Researcher: The target is a MarR family transcriptional regulator from Spirochaetia: MAFLAGIDVSQKSKKRNTGPQRESGGIHDLEKPRRAQSLSRDRLEYLERMGIFFERDGLPRMAGRIFALILTAPGELVSTSEILSLLHASRGSVSTMTRFLIDRGIIEKTGQRGQRQDYFRIKTDALNSMFAKRLNTVQDFKTMMTEAIHYTEPGSENRRMVEELAGFYEWFERRLPSLWAEWENEKKRRNSQ

The starting minibinder is: ESELLRFLKALAKATKNRYHRAQIEFPIVLLARDTGEYSDEQIGRAVFRWLWYDPEDFAGDDR

Folding the sequences together gives this model.
Amino acid sequence: MAFLAGIDVSQKSKKRNTGPQRESGGIHDLEKPRRAQSLSRDRLEYLERMGIFFERDGLPRMAGRIFALILTAPGELVSTSEILSLLHASRGSVSTMTRFLIDRGIIEKTGQRGQRQDYFRIKTDALNSMFAKRLNTVQDFKTMMTEAIHYTEPGSENRRMVEELAGFYEWFERRLPSLWAEWENEKKRRNSQ
Amino acid sequence: ESELLRFLKALAKATKNRYHRAQIEFPIVLLARDTGEYSDEQIGRAVFRWLWYDPEDFAGDDR
Repeated sequence: MAFLAGIDVSQKSKKRNTGPQRESGGIHDLEKPRRAQSLSRDRLEYLERMGIFFERDGLPRMAGRIFALILTAPGELVSTSEILSLLHASRGSVSTMTRFLIDRGIIEKTGQRGQRQDYFRIKTDALNSMFAKRLNTVQDFKTMMTEAIHYTEPGSENRRMVEELAGFYEWFERRLPSLWAEWENEKKRRNSQ
Repeated sequence: ESELLRFLKALAKATKNRYHRAQIEFPIVLLARDTGEYSDEQIGRAVFRWLWYDPEDFAGDDR
């Protein structure tokens, strides 16, 4: 299984996140014009590239396409029917893949009163939510490494290796919030220029 | 290359479960970010996997 090949930082979306404030969801736009009904060739290609980006690492291509569709939506909201028609997707696929994205804290479902279908948008501070979830996984790995010490022979090379790994992940757990704080400071610098 | 980085690379190589491997690979590219060893694409994929993988995604890898 290849794993270190194919890292692609240059594929990161350049869309601005201007802060934690979000647009009000319950606006009076009960039936939005179908602006995304005719996808531009460039936007369609981007959706497909995001789908392939997911698939290369074993994640569902449709999840990537739906993510990109919502990320680039002109009105920020995308309905279930828009996903079905624009991506030529099945109802089951849309249900499963939107749940996939919701579970990761990337999108949220919003109900609009007087509307019978679901709408989706990018969750405010999605990146912060994803980062917080990763902190928990680092804590879990640290715990696993610390526990593993009990199964090694005192004074052995294995004991020394496991102790070093446990110490590293304990340090890593402490450093991740600082790394996030560096990003928050960088955002302030960019906004003040 | 530091002894820690060498250990992490060996651990990642031995870890077949893709979720668990992604948790190891992210610190590898972070520690090596200034060495030029990894392309921008390699770093981006490691960050992507670290951010997006959940334990359930690759439960079958543990067989």

Where does it sit?

Modeller: On a mostly helical surface. Binder helices 1 and 2 lie against target Met161, Phe168 and Phe172. Helix 3 and the following residues meet target Phe53, Phe54 and Met130, bordered by charged Asp57, Arg104 and Arg134. All structures and outcomes here are computed predictions, untested by experiment.

Researcher: How do arginine in place of binder Gln23 and glutamate in place of Asp54 affect complex formation?

Modeller: They are predicted to favour it, and this variant becomes the baseline. Glu54 keeps salt bridges to target Lys133 and Arg134 but loses the one to Arg104, while Arg23 sits near the like-charged Arg134. Neither looks like a gain, but the pose shifts and binder Leu4 and Leu30 reach target Leu165 and Phe172, which may explain it.

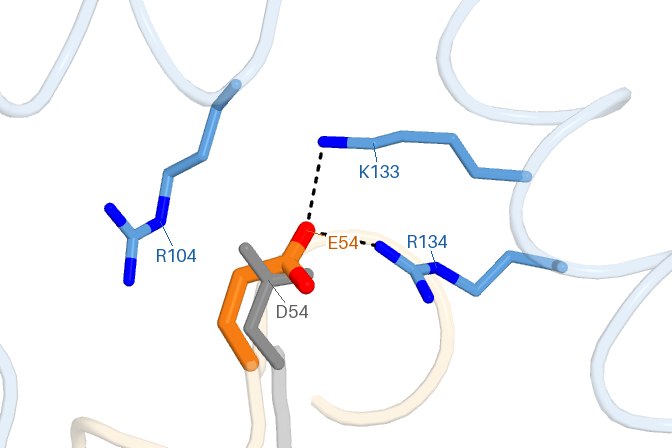
Glutamate in place of Asp54 beside target Arg104, Lys133 and Arg134, with the old side chain gray, the new one orange and the target blue. Here and below, any dashes link polar atoms that lie close in one sampled model; the text counts only contacts that most of the models share.

Researcher: Does the variant with arginine in place of Glu3 and leucine in place of Phe7 bind more tightly?

Modeller: No, predicted binding is essentially unchanged, so the baseline stays. Arg3 turns repulsion from target Glu157 into salt bridges with Glu157 and Glu164. However, it approaches target Arg160, and binder positions 4 and 7 lose target Leu165, so the effects may cancel.

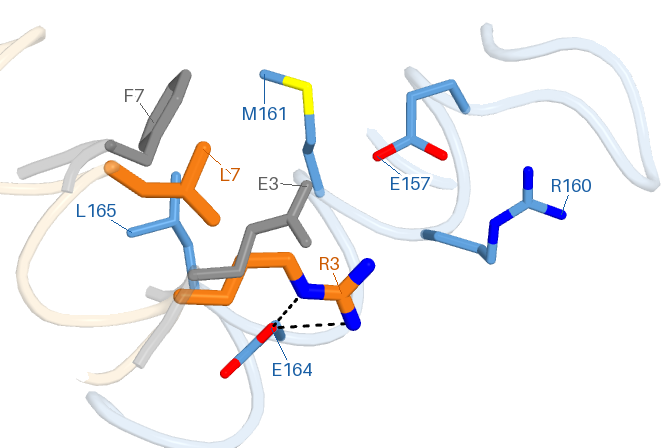
Arginine in place of Glu3 and leucine in place of Phe7, near target Glu157, Met161, Glu164 and Leu165.

Researcher: Do lysine in place of Glu3 and arginine in place of Glu54 weaken the interaction?

Modeller: Yes, the prediction is weaker, and both are dropped. Lys3 pairs with target Glu157, but Arg54 gives up the bridges to target Lys133 and Arg134. A positive charge in that basic patch probably costs more than its new hydrogen bond to the target's Asp103 backbone returns.

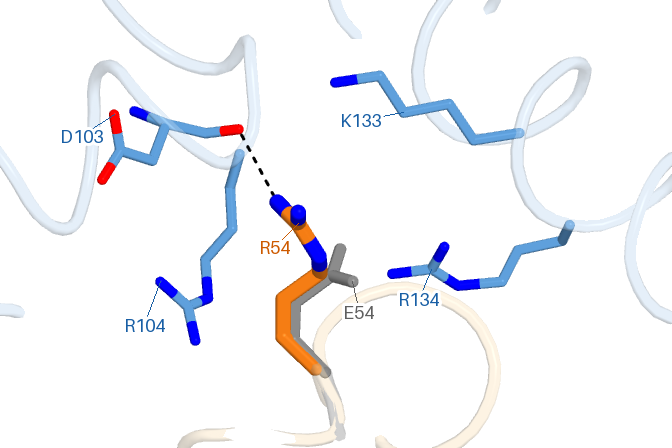
Arginine in place of Glu54, among target Asp103, Arg104, Lys133 and Arg134.

Researcher: What do tyrosine in place of Arg23 and serine in place of Asp57 do to complex formation?

Modeller: They are predicted to disfavour it strongly, so the baseline holds. Tyr23 hydrogen-bonds to target Arg134 and rests against Thr137, Val138 and Tyr169. But the short, neutral Ser57 loses the salt bridge to target Arg104, and binder Leu4 and Leu30 lose contacts too. The missing bridge is a plausible cause, though it is not isolated.

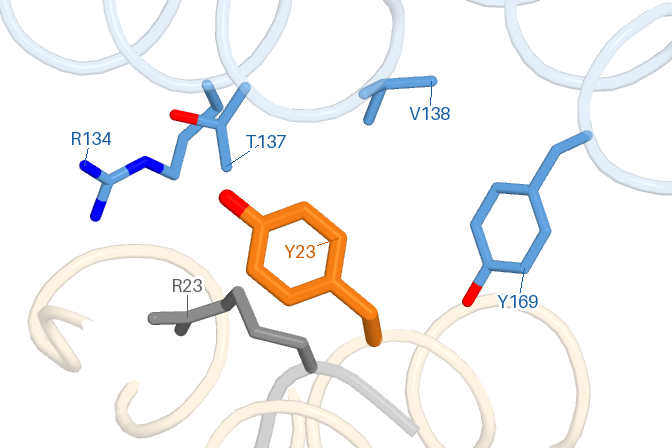
Tyrosine in place of Arg23, with target Arg134, Thr137, Val138 and Tyr169.

Researcher: Is binding tighter with glutamate in place of Asp61?

Modeller: No, it is predicted to be about the same, and Asp61 stays. Neither acid makes lasting contact with the target, although binder Phe58 slips off target Gly58.

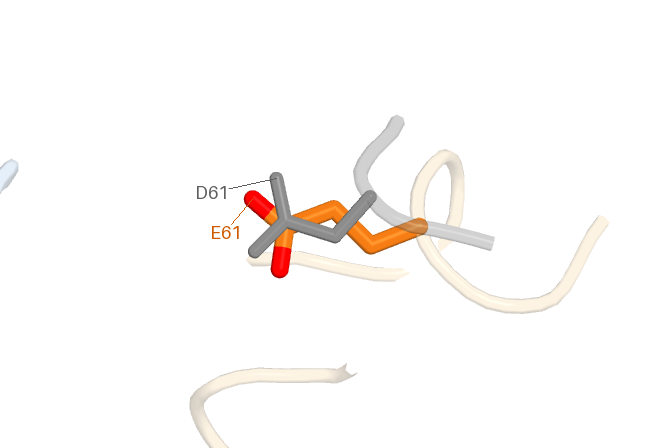
Glutamate in place of Asp61, with no target residue near enough to draw.

Researcher: Is the interaction weakened by leucine in place of Tyr19, tyrosine in place of Phe26 and lysine in place of Glu41?

Modeller: Yes, it is predicted to weaken, and the variant is set aside. Position 19 hardly reaches the target, and either ring at 26 lies against target Phe172. The likeliest cause is Lys41, which turns a salt bridge with target Arg56 into repulsion.

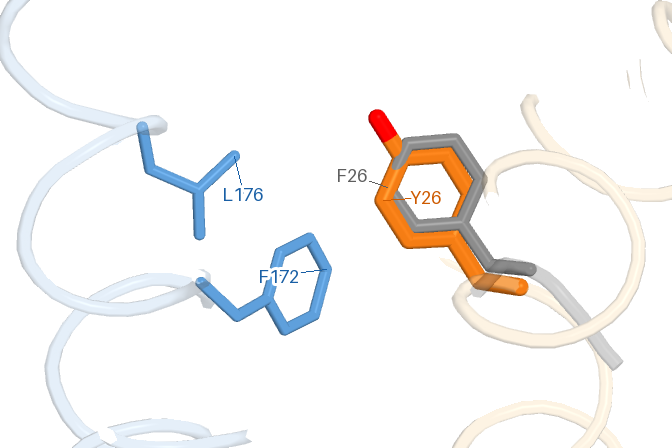
Tyrosine in place of Phe26, beside target Phe172 and Leu176.

Researcher: How does complex formation respond to glutamate in place of Gln42, phenylalanine in place of Trp50 and serine in place of Glu54?

Modeller: It is predicted to be disfavoured, so none is kept. Position 42 stays clear of the target. The smaller ring at 50 retains target Arg134 but no longer reaches Phe131 or Leu176, and Ser54 loses the bridges to target Lys133 and Arg134. Either loss could matter.

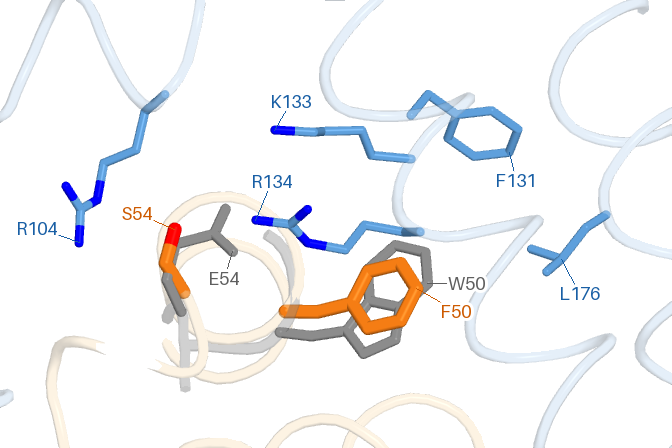
Phenylalanine in place of Trp50 and serine in place of Glu54, near target Arg104, Phe131, Lys133, Arg134 and Leu176.

Researcher: Does the variant with phenylalanine in place of Ile24 bind more tightly?

Modeller: Yes, tighter binding is predicted, and it becomes the baseline. On helix 2, isoleucine only grazes target Tyr169, whereas phenylalanine settles against target Phe141. The longer, aromatic side chain probably buries more nonpolar surface, outweighing the contact that binder Trp52 loses with target Leu101.

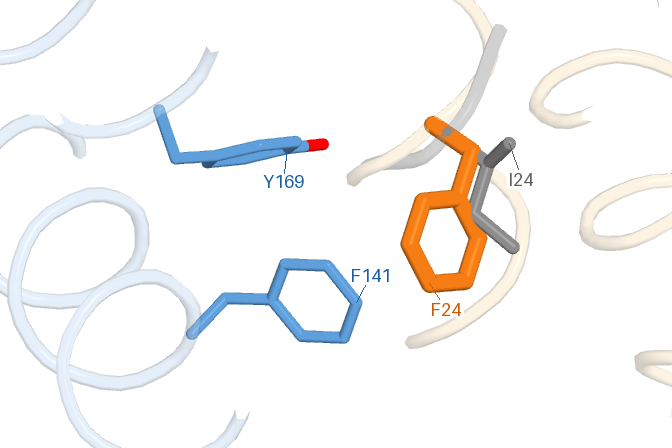
Phenylalanine in place of Ile24, with target Phe141 and Tyr169.

Researcher: Do arginine in place of Glu3, isoleucine in place of Val47 and aspartate in place of Glu54 weaken the interaction?

Modeller: No, the modelled interaction is essentially unaffected, and the baseline stands. Arg3 pairs with target Glu157, while Ile47 loses valine's contact with target Phe3. Asp54 bridges to target Arg104 rather than Lys133 and keeps Arg134, suggesting that either acid suits this patch.

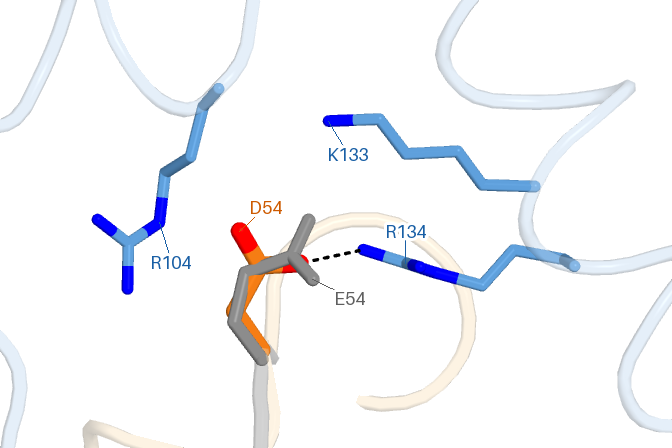
Aspartate in place of Glu54, with target Arg104, Lys133 and Arg134.

Researcher: What happens to complex formation with arginine in place of Tyr53 and tyrosine in place of Phe58?

Modeller: It is predicted to suffer greatly, so both are discarded. Arg53 keeps tyrosine's contacts with target Asp57, Leu59 and Arg134, but Tyr58 leaves target Gly58, and binder Arg45 comes away from target Phe53. The contacts do not fully explain so large a drop.

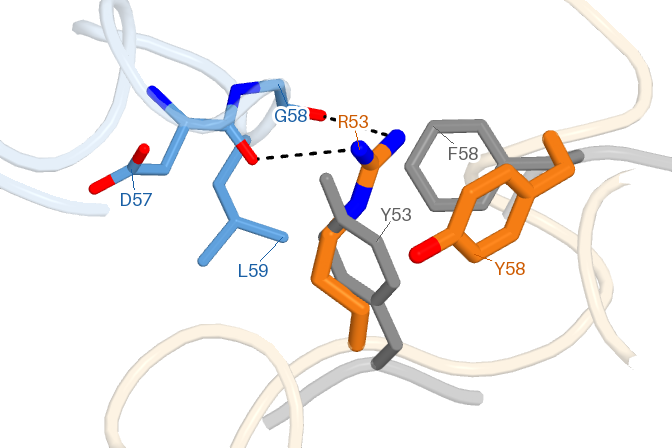
Arginine in place of Tyr53 and tyrosine in place of Phe58, near target Asp57, Gly58 and Leu59.

Researcher: Is binding tighter with arginine in place of Glu3, isoleucine in place of Phe7 and isoleucine in place of Val47?

Modeller: Yes, it is predicted to tighten, and all three enter the baseline. Arg3 bridges to target Glu157 and Glu164, Ile7 adds target Leu165 to the contact with Met161, and Ile47 loses target Phe3. Earlier variants with Arg3 were no better, so Ile7's nonpolar fit may be the difference, but no variant tests it alone.

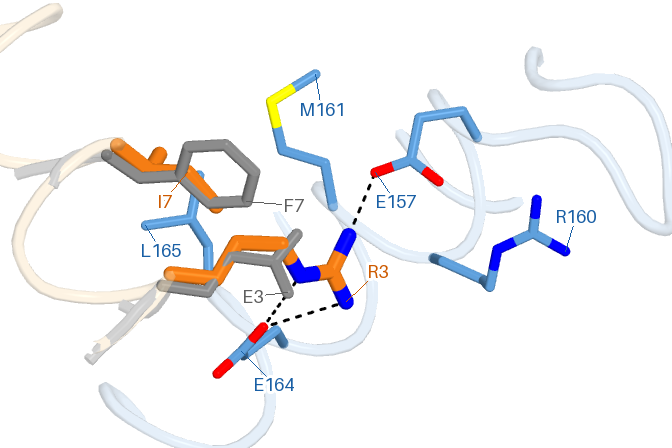
Arginine in place of Glu3 and isoleucine in place of Phe7, near target Glu157, Met161, Glu164 and Leu165.

Researcher: Do tryptophan in place of Arg45 and leucine in place of Phe48 weaken the interaction?

Modeller: Yes, severely in the prediction, and neither is kept. Trp45 still touches target Phe53 but loses the hydrogen bond to its backbone and the salt bridge to target Asp57. Leu48 meets target Ile7 instead of Phe53, Phe54, Asp57 and Leu59. Helix 3 thus appears to lose both polar and aromatic anchoring.

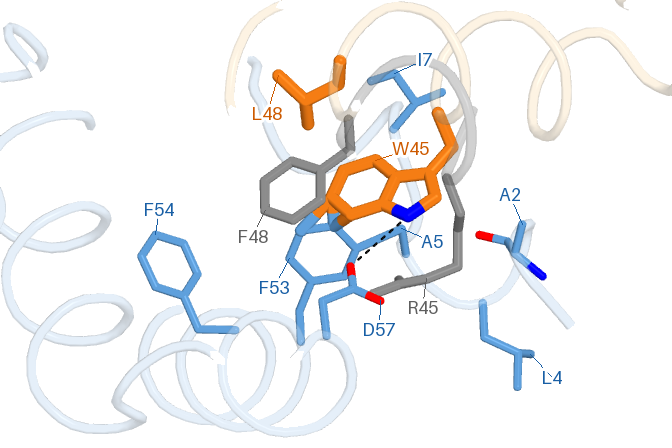
Tryptophan in place of Arg45 and leucine in place of Phe48, near target Ala2, Ile7, Phe53, Phe54 and Asp57.

Researcher: How does valine in place of Leu4 affect complex formation?

Modeller: It is predicted to make little difference, so Leu4 remains. Both side chains rest on target Glu164 and Phe168, suggesting the smaller one is enough.

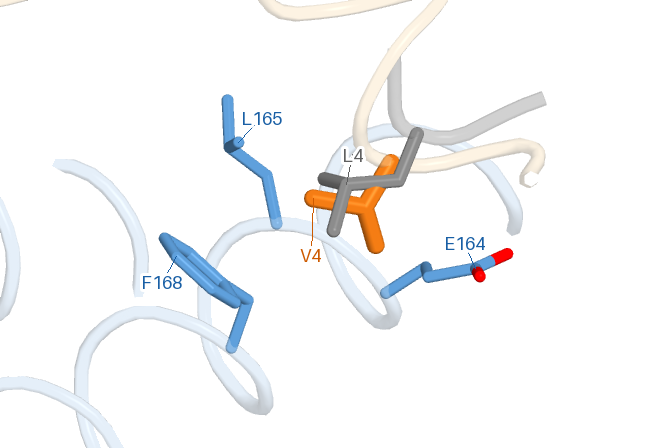
Valine in place of Leu4, with target Glu164, Leu165 and Phe168.

Researcher: Does binding tighten with phenylalanine in place of Leu11, asparagine in place of Asp57 and tryptophan in place of Phe58?

Modeller: No, it is predicted to be far weaker, and the baseline is retained. Phe11 keeps target Leu165, but Asn57 loses target Leu59 and the bridge to Arg104, and Trp58 leaves target Gly58. Binder Glu54 also parts from target Lys133. As with serine, neutralising position 57 accompanies a large loss, though Trp58 may contribute.

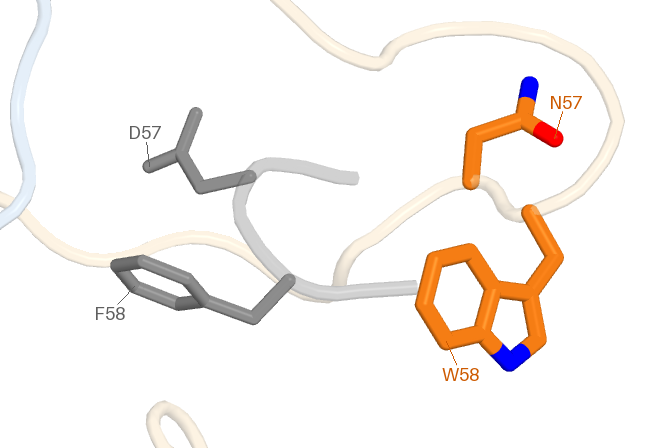
Asparagine in place of Asp57 and tryptophan in place of Phe58, with the old binder laid onto the new pose and no target residue near enough to draw.

Researcher: Do isoleucine in place of Gly44 and tyrosine in place of Phe48 weaken the interaction?

Modeller: Yes, weakening is predicted, so both are left out. Ile44 gains target Met1 and Ala2, and Tyr48 keeps phenylalanine's partners, so the contacts offer no explanation. Crowding at 44 or a hydroxyl in nonpolar surroundings at 48 are possibilities.

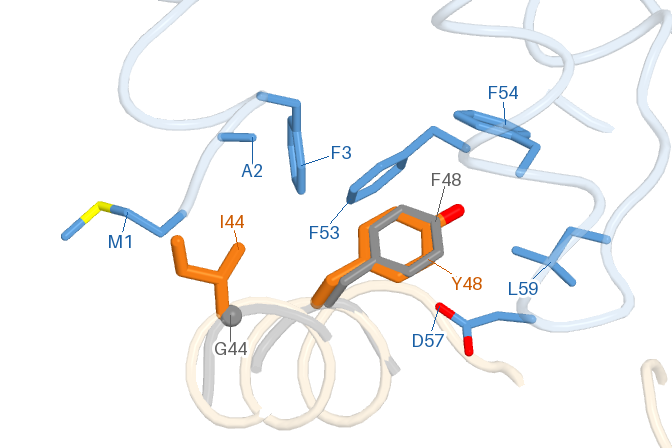
Isoleucine in place of Gly44 and tyrosine in place of Phe48, near target Met1, Ala2, Phe53, Phe54 and Leu59.

Researcher: What do serine in place of Gly44, phenylalanine in place of Trp50 and phenylalanine in place of Trp52 do to complex formation?

Modeller: They are predicted to disfavour it, and the baseline stays. Ser44 has no lasting partner on the target. Phe50 again loses target Phe131, and Phe52 loses target Phe67. The smaller rings probably fill these hydrophobic spaces less well.

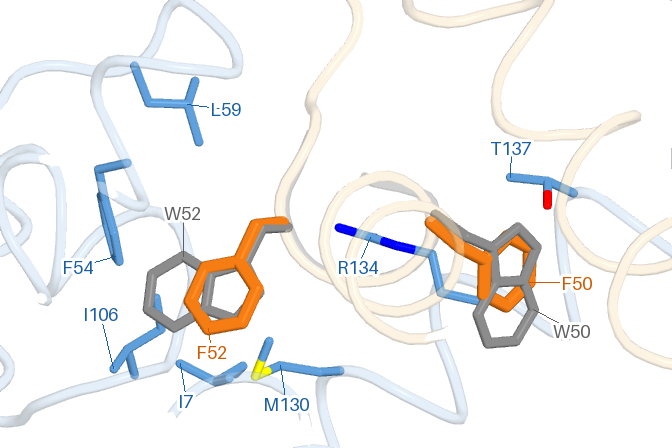
Phenylalanine in place of both Trp50 and Trp52, near target Phe54, Ile106, Met130 and Arg134.

Researcher: Which design is best overall?

Modeller: The one carrying Arg3, Ile7, Arg23, Phe24, Ile47 and Glu54. It is predicted to bind far better than the start, with a confidently modelled interface: ESRLLRILKALAKATKNRYHRARFEFPIVLLARDTGEYSDEQIGRAIFRWLWYEPEDFAGDDR

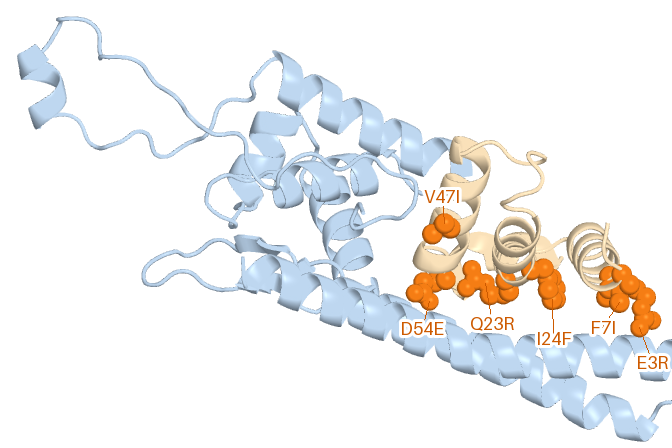
The final complex, with the target pale blue, the binder pale orange and side chains that differ from the start as orange spheres.

Researcher: What does this target want from a binder?

Modeller: The predictions favour nonpolar side chains at binder positions 4, 7 and 11 along the target helix bearing Met161, Leu165 and Phe168, and an aromatic at 24 against target Phe141. On helix 3 they favour Phe48 against target Phe53 and Phe54, with large tryptophans at 50 and 52. Binder Tyr53 and Phe58 seem worth keeping.

They also favour matched charges: acids at binder 54 and 57 for target Arg104, Lys133 and Arg134, Glu41 for target Arg56, Arg45 for target Asp57, and possibly Arg3 for target Glu157 and Glu164. Avoid removing or reversing the charges at 41, 45, 54 and 57, or shrinking the rings on helix 3. Most of this evidence comes from combined replacements, and Phe24 is the only gain shown on its own.